# Designing a nanobody against a Parabacteroides RelE/ParE family toxin

The target is a type II toxin-antitoxin system RelE/ParE family toxin from Parabacteroides.

Target sequence: MVTHLDWSAKARRNLNQIFVYYKKKSGQAAVRLFNKILDEAETLLIFPEAGKIEPLGEDMQICYRSLVIEKHFKLIYYSKNDAIRIVAIWDCRRNPSSFKQFVGK

Starting nanobody, numbered sequentially along the chain: QVQLVESGGGLVQPRGSLRLSCAASGFPVSTAVMSWYRQAPGKEREMVSTILRGGGLTNYSDSVKGRFTISRDNAKNTVYLHMNSLKPEDTAVYYCNAGNLFIDPWGQGTQVTVSS

Predicted starting complex, target first:
Amino acid sequence: MVTHLDWSAKARRNLNQIFVYYKKKSGQAAVRLFNKILDEAETLLIFPEAGKIEPLGEDMQICYRSLVIEKHFKLIYYSKNDAIRIVAIWDCRRNPSSFKQFVGK
Amino acid sequence: QVQLVESGGGLVQPRGSLRLSCAASGFPVSTAVMSWYRQAPGKEREMVSTILRGGGLTNYSDSVKGRFTISRDNAKNTVYLHMNSLKPEDTAVYYCNAGNLFIDPWGQGTQVTVSS
């Protein structure tokens, strides 16, 4: 049974950057998107394999999964013991070649 | 100040029922994933049940499925664990936990003892 989500520093920064960007357009839209991202991430406590194995990370050491949120954001994560480590929030409109650098080191 | 206070524990006969309460202060329970854990003497703390923020999706450990029900009352800022068909194996200190990006408070626990 997965017991908690472990949000990385990068994932927290990604979430904050998304919030700040959308707040400039609409405070209500920013809050809705923020809560949607949190709600979707929390479903992983119950359905840890809900995200597909991420194709852009197939040759990386860690088996990353991704959960699509609001059409073009991906929550990038992997399972670690009884936790889900949320590594990043990826914008699918970005160049795919930057994925490994964005997620990895 | 963020705080959780459990109550409703006690001594109960096998096949009996109890309702535990977890009263929160300093934050709305609707903004956190709320969970019940338990720890029997000499054992590791284990998750019993969780209720997600949003739509109230719930999960249960295999040992309590069908016997326990977690629920949330946002107006009272309280989470409940309804325990039915209690067994001696359910004897433990029960802890309430809340979690989100910003907080991870724990209550001090409430003792549940099911006589054998």

Every structure and binding outcome here is a computed prediction, not a measurement.

## G54R

Binder G54, in CDR2, only grazes target D39. Is the nanobody a worse binder after G54R?

Result: No, it is predicted to bind better and becomes the running best. R54 forms a salt bridge with target E40, though near the like-charged K36, and binder L101 gains contact with target F34. Whether the salt bridge itself helps is uncertain.

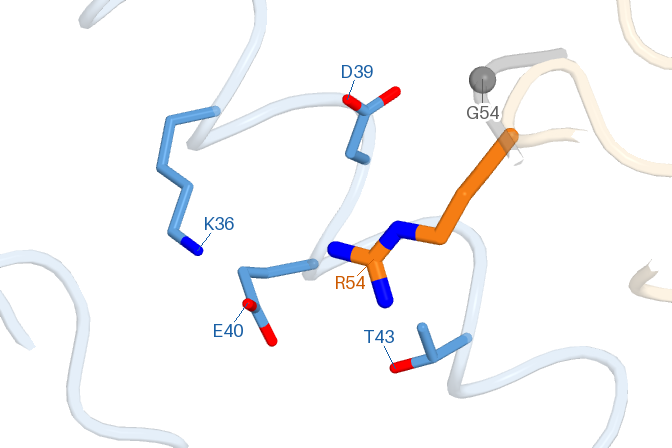
G54R beside target K36, D39, E40 and T43, with the old residue gray, the new orange and the target blue. Each close-up shows one of several predicted models, with close polar atoms joined by dashes; the text counts only contacts that most of the models share.

## L52M

Binder L52, in CDR2, packs against target E42, L45 and I46. What does L52M do to the strength of the complex?

Result: It greatly weakens the predicted complex, and no reliable pose emerges. Methionine's longer chain may crowd this spot.

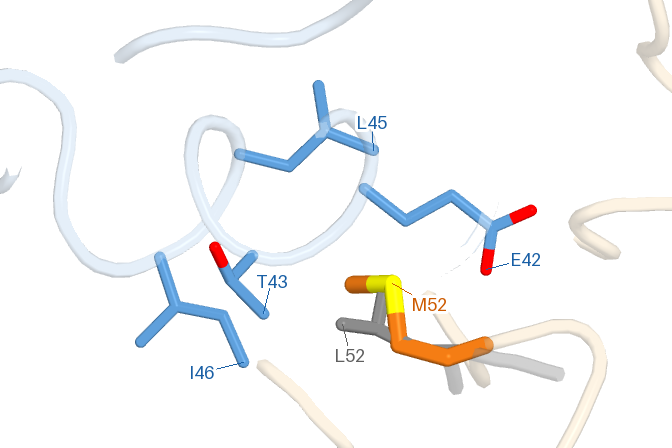
L52M with target E42, T43, L45 and I46.

## R54A

Binder R54 pairs with target E40, close to K36. Should we expect R54A to boost binding?

Result: No, expect little change, so R54 stays. Alanine merely brushes target D39, suggesting that the salt bridge adds little here, perhaps offset by repulsion from K36.

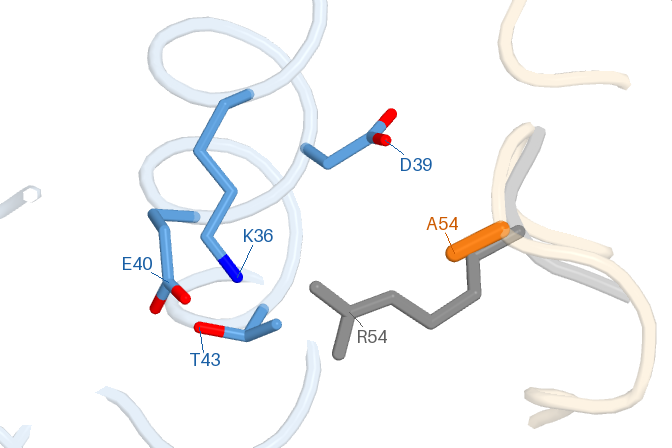
R54A with target K36, D39, E40 and T43.

## L57I

Binder L57, in CDR2, lightly touches target I46. If we make L57I, do we lose affinity?

Result: Yes, predicted affinity falls. Isoleucine also grazes I46, but binder N59 loses target M1. Branching nearer the backbone may nudge the loop.

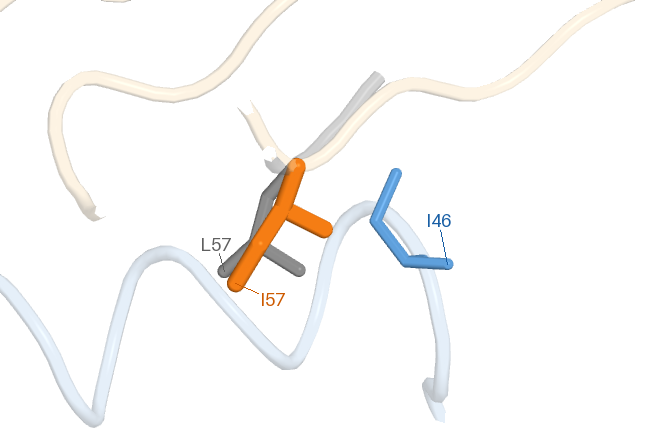
L57I beside target I46.

## L52F and R53M

Binder L52 rests on target E42, L45 and I46. Its CDR2 neighbor R53 forms salt bridges with target D39 and E42, packs against L38 and hydrogen-bonds to N35's backbone. Do L52F and R53M make a weaker binder?

Result: Yes, a far weaker one is predicted, in a different pose. F52 meets target L15, N16, F19 and F34, while M53 meets V31 and F34. Added bulk, lost charge or both could be responsible.

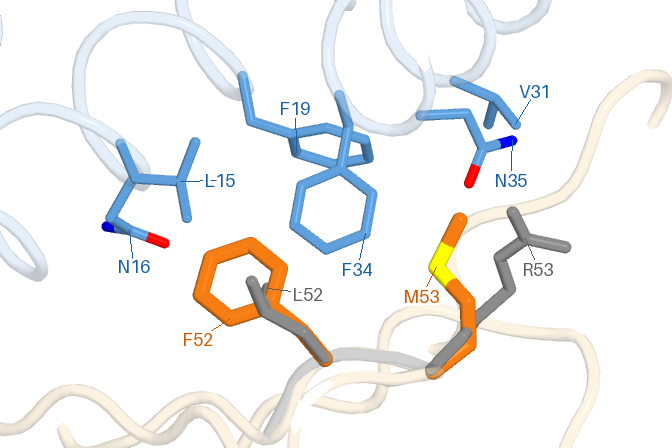
L52F and R53M, the old binder laid onto the new pose, with target L15, N16, F19, V31, F34 and N35.

## G99Y and I103N

Neither G99 nor I103, in the binder's CDR3, steadily touches the target. Is binding worse after G99Y and I103N than in the running best?

Result: Yes, modelled binding is worse. Y99 hydrogen-bonds to target L5's backbone and N103 finds no stable partner, while binder L101 loses target F34. Either substitution might reshape the loop.

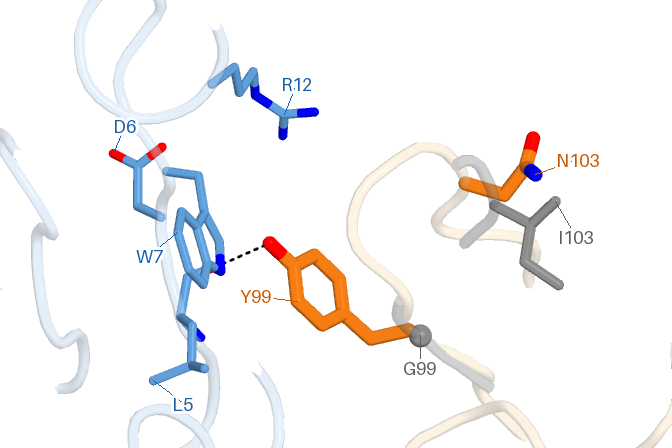
G99Y and I103N with target L5, D6, W7 and R12.

## T58L

Binder T58, in CDR2, just brushes target I46. What does T58L do to the complex?

Result: It sharply weakens predicted binding. Leucine makes the same faint contact, and binder N59 loses target M1. The contacts hardly explain so large a drop.

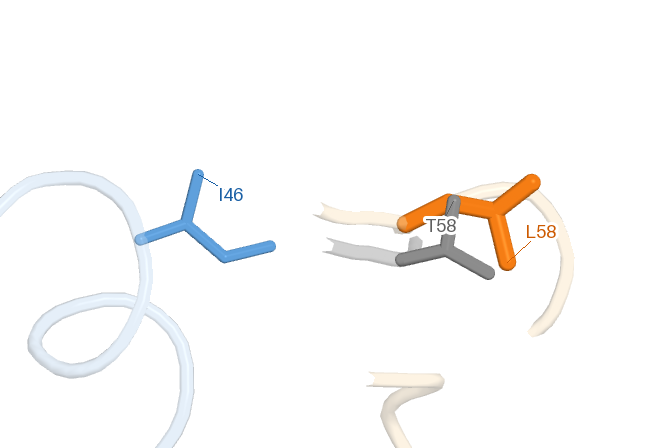
T58L beside target I46.

## R53H

Binder R53 engages target N35, L38 and the acidic D39 and E42. Should we expect R53H to boost binding?

Result: No, expect a steep decline, with no dependable pose. Histidine, shorter and mostly neutral, probably cannot bridge those carboxylates.

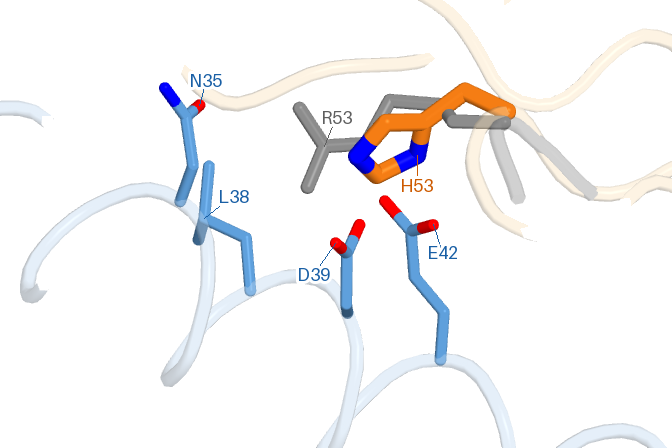
R53H laid onto the earlier design's pose, with target N35, L38, D39 and E42.

## F102L

Binder F102, in CDR3, grazes target F34. If we make F102L, do we lose affinity?

Result: Yes, computed affinity falls. L102 has no lasting target contact, and binder L101 loses F34. The aromatic ring may help position its neighbor.

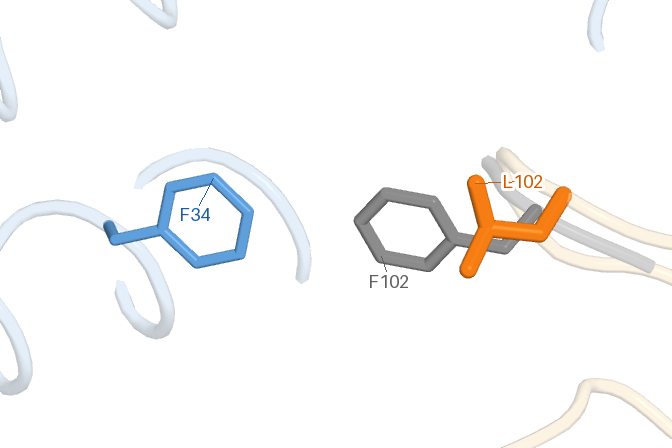
F102L beside target F34.

## R53S and L101Q

Binder R53 pairs with target D39 and E42. In CDR3, L101 packs against target W7, F34 and L38, and its backbone hydrogen-bonds to R12. Would R53S with L101Q make a weaker binder?

Result: Yes, much weaker in the prediction, and without a credible pose. Serine removes the charge and glutamine brings polarity to a hydrophobic patch, but we cannot divide the blame.

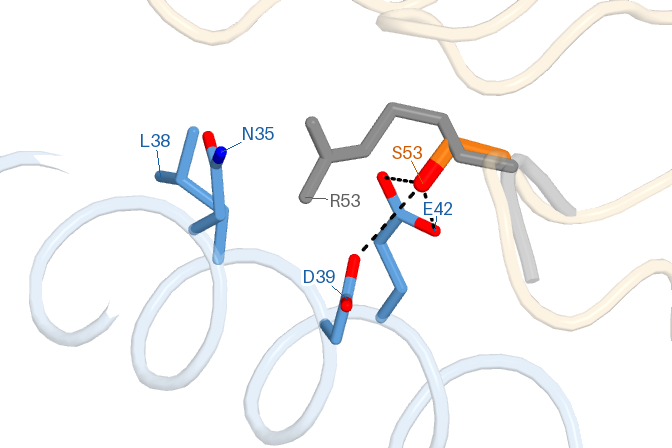
R53S with target N35, L38, D39 and E42.

## T31S and L52T

Binder T31, in CDR1, has no steady target contact, while L52 lies against target E42, L45 and I46. Do T31S and L52T leave a worse binder than the running best?

Result: No, predicted binding improves, and both are carried forward. S31 remains uninvolved and T52 keeps only E42. However, binder R53 gains a backbone hydrogen bond to E42, and R54 leaves target K36 and hydrogen-bonds to N35. A smaller residue at 52 may let CDR2 settle closer, though neither substitution is tested alone.

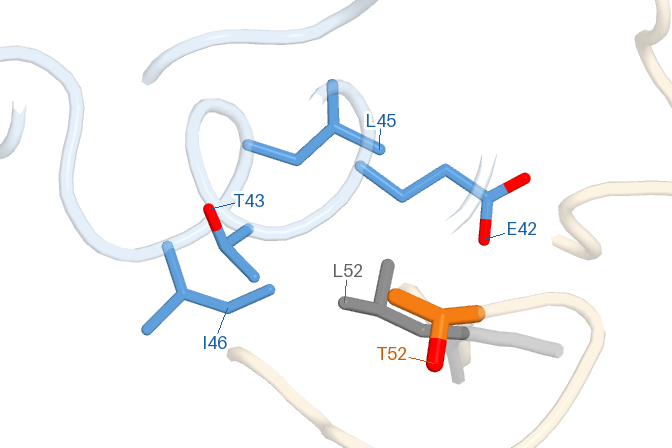
L52T with target E42, T43, L45 and I46.

## L101W

Binder L101 sits against target W7, F34 and L38. What does L101W do to the strength of the complex?

Result: It severely weakens the modelled complex, leaving no trustworthy pose. Tryptophan is hydrophobic but probably too large for this patch.

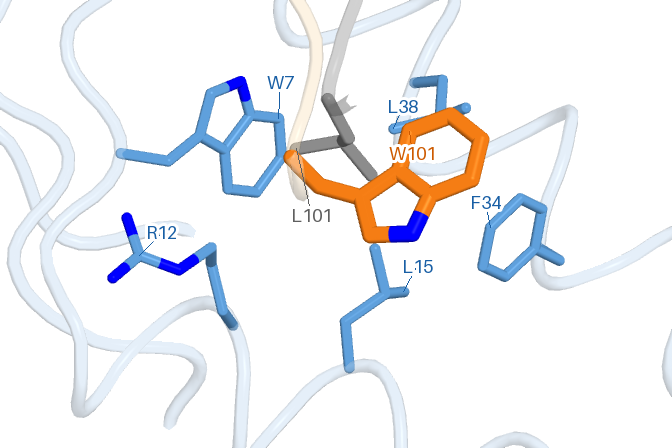
L101W with target W7, R12, L15, F34 and L38.

## T50L

Binder T50, at the start of CDR2, scarcely reaches target M1. Should we expect T50L to boost binding?

Result: Yes, a boost is predicted, giving a new running best. L50 packs against target M1 and L45, so the longer, nonpolar side chain likely fills a hydrophobic gap.

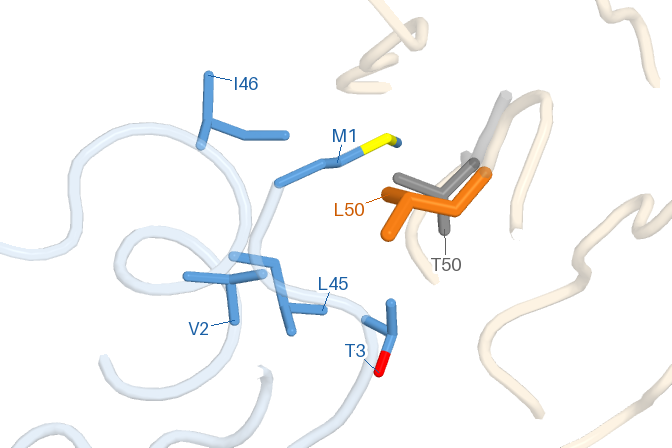
T50L with target M1, V2, T3, L45 and I46.

## R54M

Binder R54 now hydrogen-bonds to target N35 and forms a salt bridge with D39. If we make R54M, do we lose affinity?

Result: Yes, predicted affinity falls. M54 only packs against D39, and binder L50, R53 and L57 lose contacts with target L45, N35 and T43, respectively. Arginine seems to matter more with these partners than it did beside K36, when alanine served about as well.

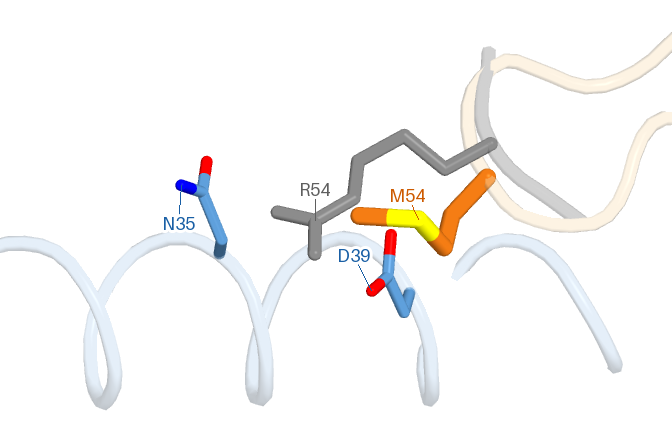
R54M with target N35 and D39.

## V33P and L57E

Binder V33, in CDR1, packs against target E42 and L45, and L57 now lies on target T43 and I46. Would V33P with L57E make a weaker binder?

Result: Yes, a far weaker one is expected. P33 keeps valine's contacts, while E57 keeps only I46. Binder T52 gains target I46, but L50 loses M1, R54 its D39 salt bridge, and N59 a hydrogen bond to L45's backbone. Proline may strain the backbone, or glutamate may be repelled by this acidic helix.

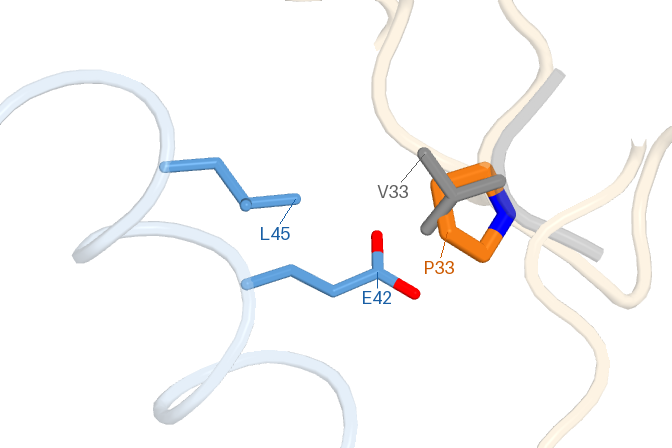
V33P with target E42 and L45.

## R53L and L101R

Binder R53 holds target N35, L38, D39 and E42, while L101 rests on target W7, F34 and L38. Is binding worse after R53L and L101R than in the running best?

Result: Yes, it is predicted to be far worse, with no convincing pose. The swap offers leucine to the acids and arginine to a hydrophobic patch near target R12; either mismatch might suffice.

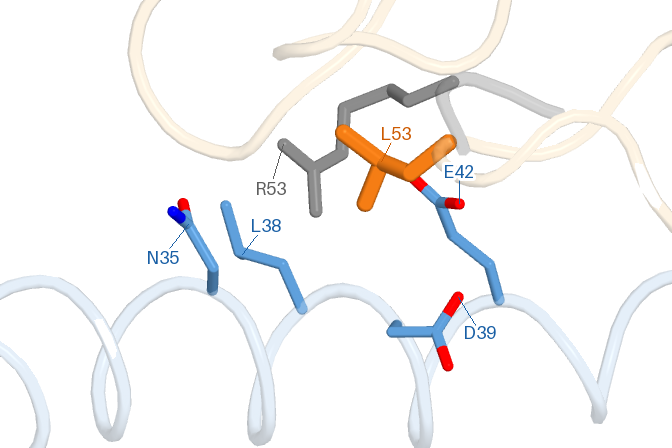
R53L with target N35, L38, D39 and E42.

## What this target wants

The best design overall carries G54R, T31S, L52T and T50L, and is predicted to bind far better than the start.

Final sequence: QVQLVESGGGLVQPRGSLRLSCAASGFPVSSAVMSWYRQAPGKEREMVSLITRRGGLTNYSDSVKGRFTISRDNAKNTVYLHMNSLKPEDTAVYYCNAGNLFIDPWGQGTQVTVSS

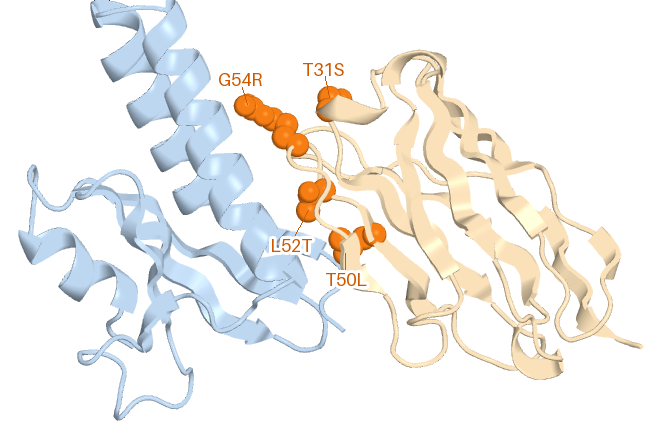
The final complex, with the target pale blue, the binder pale orange and side chains that differ from the start as orange spheres.

The predictions favor positive charge facing the target's acidic helix. Binder R53 pairs with target D39 and E42, and every candidate replacing it fares far worse. Binder R54 supports it at target N35 and D39.

They also favor medium-sized hydrophobic side chains on either side. Binder L101 covers target W7, F34 and L38, apparently helped by binder F102. Binder V33, framework M47, L50 and L57, together with polar N59, cover target M1, T3, L45 and I46. At binder position 52, small threonine fits the best design.

The predictions discourage removing the charge at binder position 53, lengthening 52 and putting tryptophan at 101. Polar or charged residues at 101 and glutamate at 57 also look unfavorable, though they are tried only in pairs. Even residues at the edge of the interface deserve care, as conservative changes at binder L57 and F102, and leucine in place of T58, all lower predicted binding.